# Reshaping a minibinder against a DUF6916 protein

Let us begin with a glutamate. It sat on a β-strand of our target, a DUF6916 domain-containing protein from Nitrobacteraceae, a negative charge among largely hydrophobic neighbours. Against that surface lay a helical minibinder of 68 residues.

The target sequence: MVSSADLATLRIEDFAPHCDSVFEMQTAGGVVPLKLTQVSPAGASGRAGGAFSLLFVALAGPWLPQAIYPVKHPVLGVMEIFLVPVGPVPGGNGYHATFT

The starting binder: SYFSEKEFLDFLEEVRKIAGLSKDQMKRVVKKLGRANMAGILVNVLQGIVTKAEVAKALRDVQKRLEQ

Computed backbone of the complex, before any changes:
């Protein structure tokens, strides 16, 4: 991946290759594995190229509150991601992140 | 959910003040999160999903992690 060096400027192409891979959400209760199940262009106006959303699924464990969590990935490194719980989804507890 | 650059910068200053972060602390937090992430948080605020106070708490937690 040619442009992955700037992890402070997250883009849809940084995440799309890692759909279906497991990220590690760092919590006070320990590491929670999150599967990235959806990488979607996002934007009510249909904005080209910029906005996107991610759906993460925690396969087990209790619901965690919305917060910014350190999320680790072996390729992407450690990111600070605001995760919003969205209720049960296939496979477990869903968390949504918006980048625009 | 459309907002201007001024609206975004005003949001950053407002949540910085609520969080009790210095300008330097906020600069480091925003650099770590990135603009796309911070703008997404503003969209969540505008949609009523999260309050500015809840965002401020989340930013304080990031700041504490960065100082470790």
């Amino acid at each position: 991946m040619v442009s992955s060096a700037d992890l402070a400027t997250l883009r849809i192409e940084d995440f799309a290759p890692h759909c279906d891979s497991v990220f590690e959400m760092q919590t006070a209760g320990g590491v929670v594995p999150l599967k990235l199940t959806q990488v979607s262009p996002a934007g009510a106006s249909g904005r080209a190229g910029g906005a996107f959303s991610l759906l993460f699924v925690a396969l087990a464990g209790p619901w965690l509150p919305q917060a910014i969590y350190p999320v680790k990935h072996p390729v992407l490194g450690v990111m600070e991601i605001f995760l919003v719980p969205v209720g049960p989804v296939p496979g477990g507890n869903g968390y949504h992140a918006t980048f625009t | 959910s459309y907002f201007s650059e001024k609206e975004f910068l005003d949001f950053l200053e407002e949540v910085r003040k609520i969080a009790g972060l210095s300008k330097d602390q906020m600069k480091r937090v925003v650099k770590k999160l990135g603009r796309a992430n911070m703008a997404g948080i503003l969209v969540n605020v505008l949609q009523g999903i999260v309050t500015k106070a809840e965002v401020a708490k989340a930013l304080r937690d990031v700041q504490k992690r960065l100082e470790q």

Every structure and every shift in binding you will meet was computed, and none was checked by experiment. Each trial mutated the best design so far and was compared with it.

## Trial 1: G40W

We start in the binder's third helix, where Gly40 just grazed the target's Thr98 and Thr100. In the G40W variant, predicted recognition of the target was far poorer. No reliable binding arrangement emerged, perhaps because so close an approach left no room for tryptophan. We kept glycine.

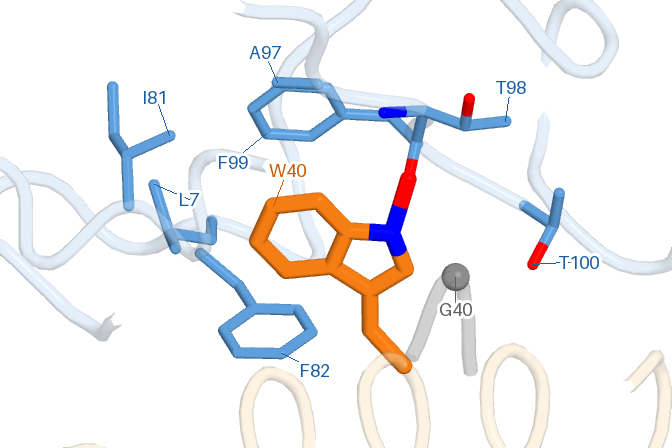
G40W near target Thr98, Phe99 and Thr100, with the old side chain gray, the new one orange and target residues blue. Only one of the repeated predictions is pictured each time, with dashes for its possible hydrogen bonds; the text follows the consensus of the predictions, so the two can differ.

## Trial 2: N37F

On the same helix, Asn37 hydrogen-bonded to the backbone of our target glutamate, Glu80, and leaned against target Phe99. In our computational screen, N37F was predicted to weaken binding greatly. The binder could not be placed with confidence, plausibly because a phenyl ring cannot replace that hydrogen bond. Asparagine stayed.

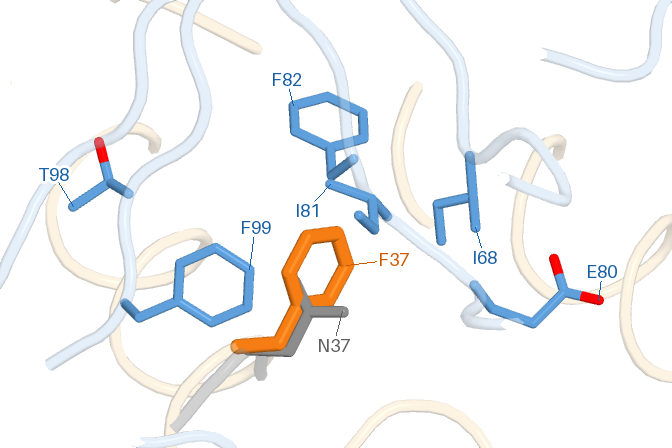
N37F laid onto the earlier design's pose, with target Glu80, Phe82 and Phe99.

## Trial 3: N37I

Next came N37I, a smaller hydrophobic replacement for that same link to target Glu80 and Phe99. Modelled binding was sharply diminished by it. Again no convincing complex formed. Isoleucine also lacks an amide, which suggested that the trouble went beyond ring size. We set it aside.

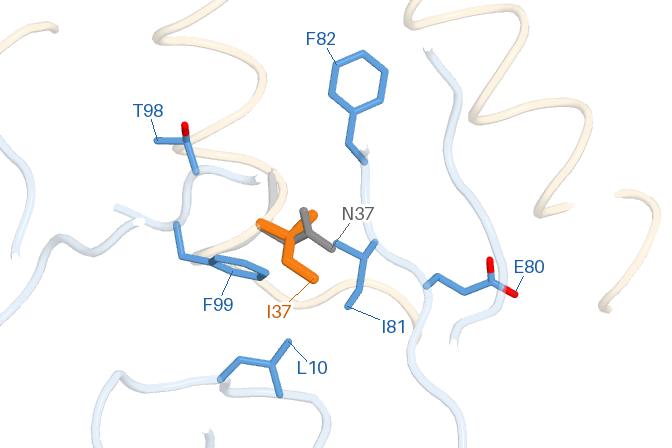
N37I laid onto the earlier design's pose, with target Glu80, Ile81 and Phe99.

## Trial 4: V50I

Now move to a binder loop, where Val50 rested on the target's Gln66 and Phe82. In the V50I variant, predicted recognition was poorer. Isoleucine held Phe82 but lost Gln66, while binder Asn44 settled against Phe82. Even one extra carbon may have shifted a snug loop, and valine remained.

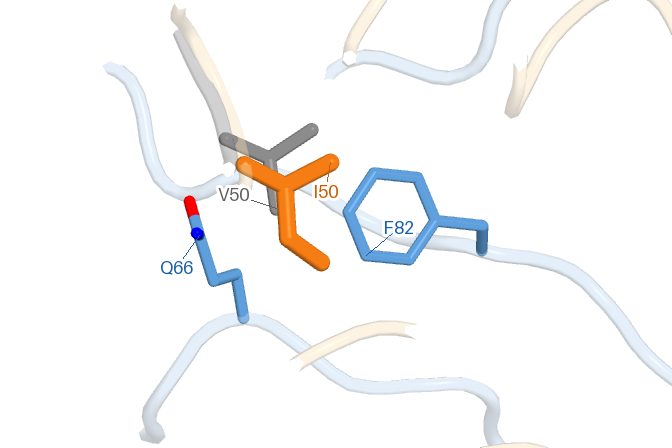
V50I beside target Gln66 and Phe82.

## Trial 5: K32I

In the binder's second helix, Lys32 lay against target Glu80. Our screen predicted that K32I would weaken binding severely. It yielded no trustworthy placement; a short, branched hydrocarbon was probably a poor substitute for a flexible, positive side chain beside an acid. The starting design still stood.

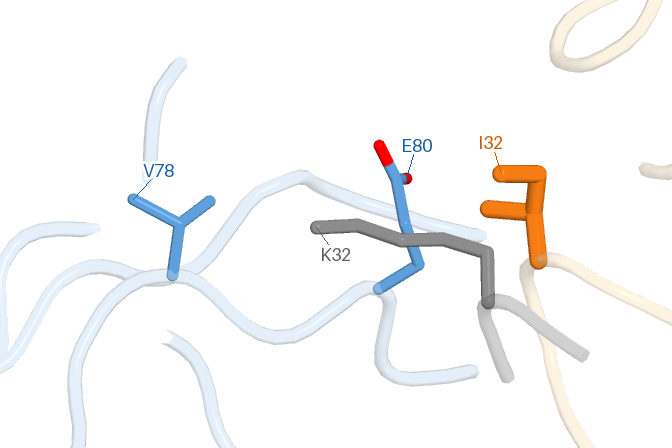
K32I with target Val78 and Glu80.

## Trial 6: N44L

Consider N44L, in the third helix, where Asn44 only brushed the target's Phe82, Val84 and Thr98. Computed binding was enhanced by it. Leucine packed against Phe82 and Thr98, and its nonpolar surface likely suited the ring better than an amide had. Elsewhere, binder Phe3 met target Thr100, and binder Ile49 left target Val84. We carried N44L forward.

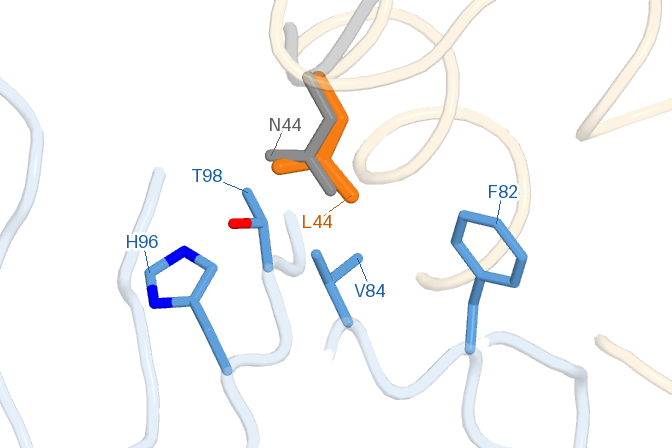
N44L among target Phe82, Val84, His96 and Thr98.

## Trial 7: L44R and V50F

Here two binder residues changed together: Leu44, which touched target Phe82 and Thr98, and Val50, which also touched Phe82. In the variant with L44R and V50F, predicted recognition was much poorer. No dependable complex appeared. A charge on a hydrophobic patch or a crowded loop could have been responsible, but we could not separate them. Neither mutation was kept.

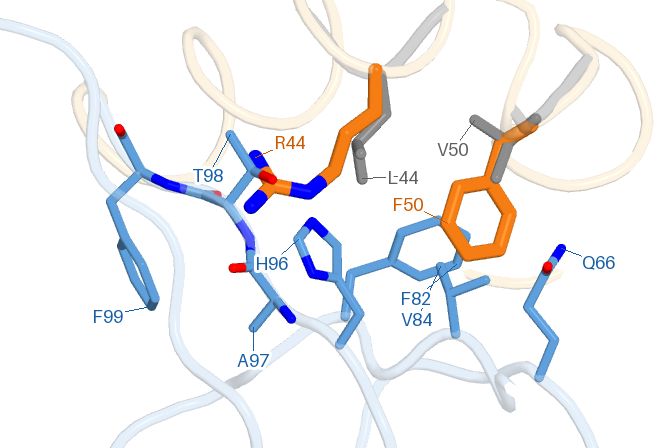
L44R and V50F laid onto the earlier design's pose, with target Gln66, Phe82 and Thr98.

## Trial 8: L33Y

Back in the second helix, Leu33 pressed against target Glu80. In our screen, L33Y was predicted to weaken binding drastically. The binder's position became uncertain, possibly because the long, polar-tipped ring did not fit a space suited to leucine. Leucine stayed.

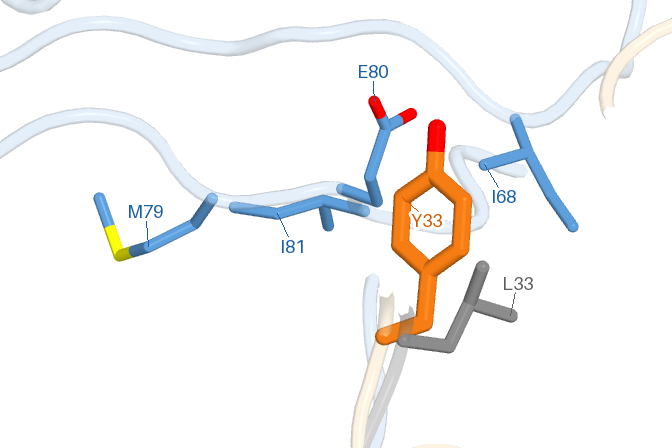
L33Y laid onto the earlier design's pose, with target Ile68 and Glu80.

## Trial 9: K32R and E54D

Take a pair that preserved charge, K32R and E54D. Binder Lys32 lay on target Glu80, and Glu54, in the binder's fourth helix, hydrogen-bonded to target Gln66. Predicted binding was enhanced by the pair. Arg32 kept the packing and added a salt bridge to Glu80, while the shorter Asp54 still reached Gln66. The bridge was a tempting explanation, but neither mutation was tested alone. Both went forward.

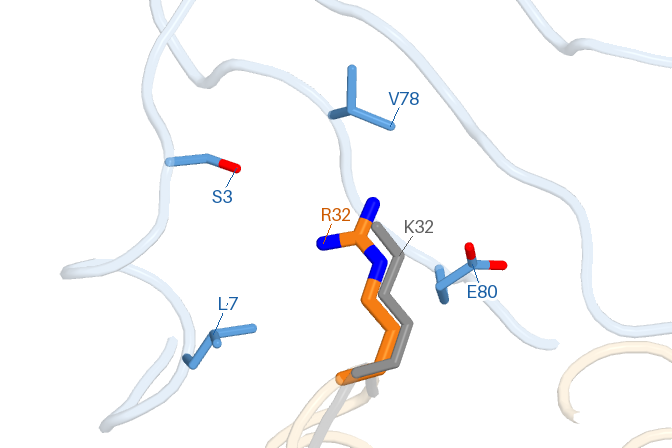
K32R with target Leu7, Val78 and Glu80.

## Trial 10: A39S

Ala39, in the binder's third helix, sat against target Thr100. In the A39S variant, modelled recognition was poorer. Yet serine kept that packing, and both it and binder Gly40 gained backbone hydrogen bonds with Thr100. Other packing came and went, with binder Tyr2, Phe3 and Val43 losing target Ala51, Thr100 and Thr98, respectively. The contacts gave no clear explanation, and we retained alanine.

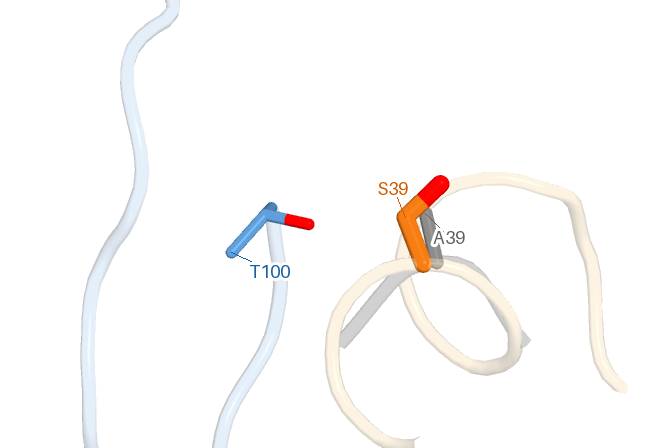
A39S next to target Thr100.

## Trial 11: I41F

Further along that helix, Ile41 packed against target Phe82. Our screen predicted that I41F would weaken binding greatly. No credible bound arrangement was found. Aromatic rings often pair well, but this one may have been too large for the gap. Isoleucine remained.

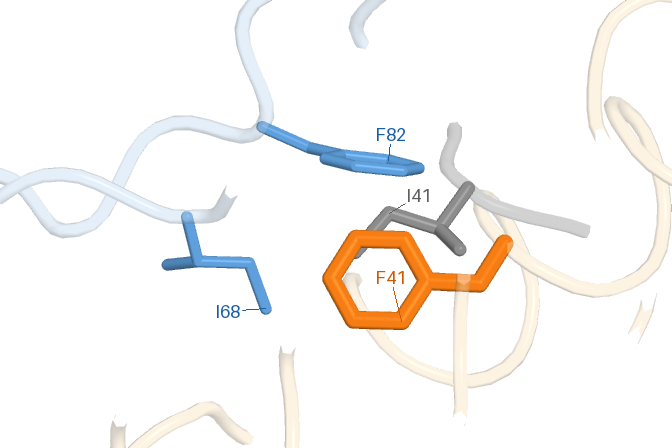
I41F with target Ile68 and Phe82.

## Trial 12: V50R

With V50R we returned to the loop valine resting on target Phe82. Expected binding was heavily diminished by it, and the complex was left poorly defined. Arginine brought both length and charge; taken with the isoleucine result, this suggested a position suited to something compact and nonpolar. We kept valine.

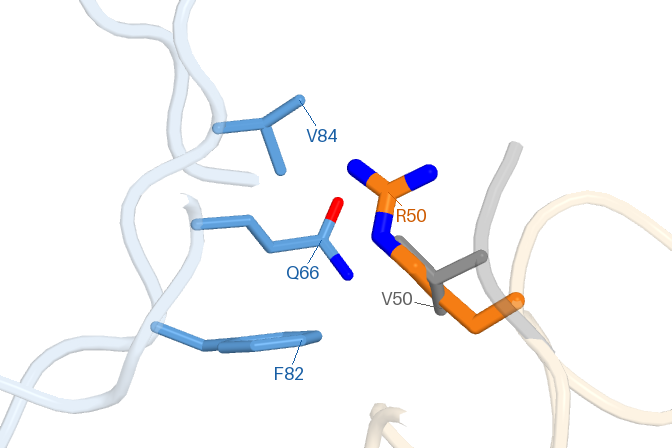
V50R near target Gln66, Phe82 and Val84.

## Trial 13: L33N

What about a smaller, polar residue where binder Leu33 met target Glu80? In the L33N variant, predicted recognition was far poorer. The binder found no reliable seat. Asparagine resembles leucine in outline, so hydrophobic character probably mattered here alongside size. The mutation was dropped.

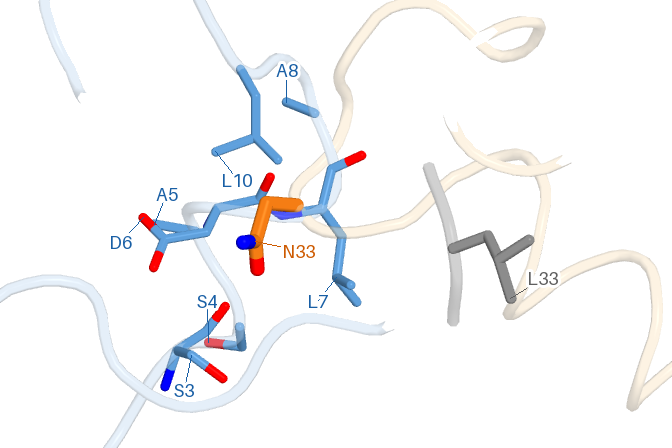
L33N laid onto the earlier design's pose, with target Ala5, Asp6, Leu7 and Ala8.

## Trial 14: N37Q

Binder Asn37 still held the backbone of target Glu80 and touched Phe99. In our screen, N37Q was predicted to strengthen binding. Glutamine hydrogen-bonded to the target backbone at both Glu80 and Phe82, and packed against Ile81 and Phe99. It had the amide that phenylalanine and isoleucine lacked, and its extra reach likely helped.

Nearby, binder Arg32 traded its Glu80 salt bridge for a hydrogen bond to the backbone of target Val78, while binder Leu33 and Leu44 gained packing with target Ile68 and Phe82, respectively. We carried N37Q forward.

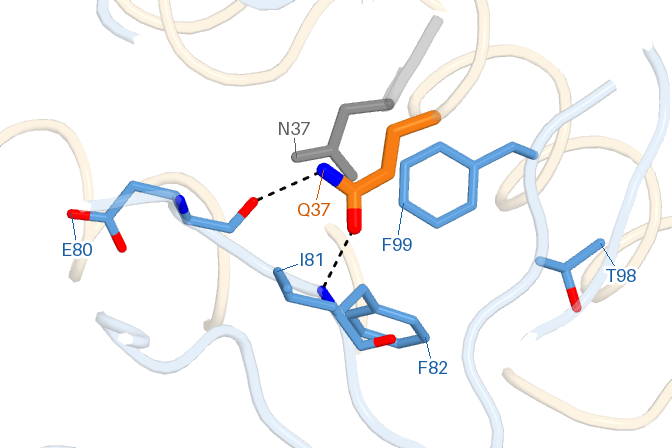
N37Q with target Glu80, Ile81, Phe82 and Phe99.

## Trial 15: R65L

Turn to R65L, in the fourth helix. Arg65 hydrogen-bonded to the backbone of target Ile68, lay against Pro70 and formed a salt bridge with Glu80. Modelled binding was diminished by the mutation. Leucine only skimmed Pro70, and although binder Arg32 regained its bridge to Glu80, that apparently did not cover the loss. Arginine stayed.

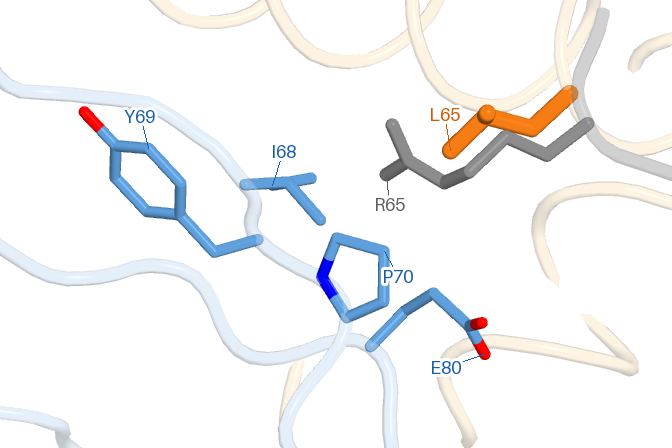
R65L with target Ile68, Pro70 and Glu80.

## Trial 16: K31R and L33T

In the second helix, Lys31 scarcely reached the target's Asp6, Leu7 and Ala8, while binder Leu33 packed against target Ile68 and Glu80. In the variant with K31R and L33T, predicted recognition was poorer. Arg31 merely grazed Ala8, and Thr33 made only faint contact with leucine's former partners. Lost packing would fit the other results at position 33, though K31R could have contributed. Neither was kept.

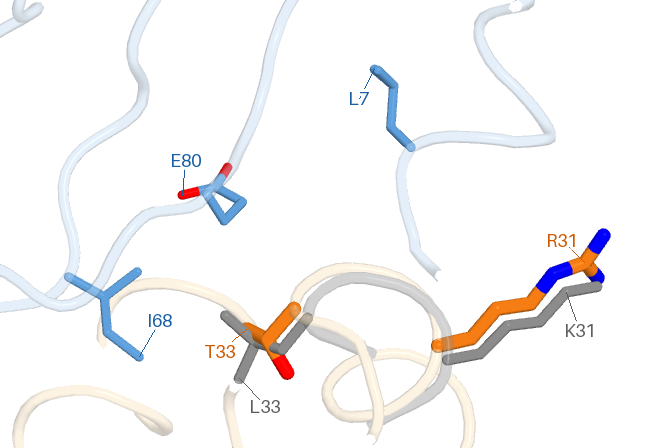
K31R and L33T with target Leu7, Ile68 and Glu80.

## What this target wants

The best design overall carried K32R, N37Q, N44L and E54D. It was predicted to bind far better than the start, with a confidently modelled interface.

Its sequence: SYFSEKEFLDFLEEVRKIAGLSKDQMKRVVKRLGRAQMAGILVLVLQGIVTKADVAKALRDVQKRLEQ

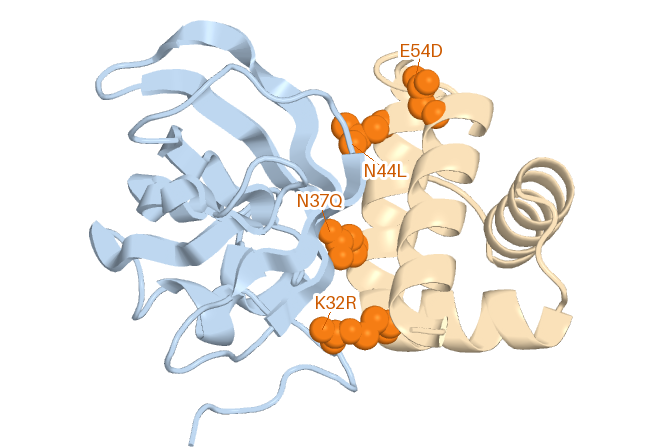
The whole final complex, with the target pale blue, the binder pale orange and side chains that differ from the start as orange spheres.

So what should you take away? Along the target strand bearing Glu80 and Phe82, the predictions favored an amide at binder position 37 that could reach the backbone, glutamine above asparagine. Beside the Glu80 side chain they favored long, positive residues at binder positions 32 and 65, with leucine at 33 spanning Glu80 and Ile68.

Around target Phe82, they favored closely sized aliphatic residues: the binder's Ile41, Leu44 and Val50. Near target Thr100, they preferred Ala39 and Gly40 to the alternatives tried. Binder Asp54 hydrogen-bonded to Gln66, Ala36 paired with the Thr100 backbone, and Ala58 and Val62 covered Ile68, though none of these was tested alone.

What the predictions disfavored was added bulk at binder positions 33, 40, 41 and 50, small polar replacements at 33 and 39, and hydrophobic replacements at 32, 37 and 65.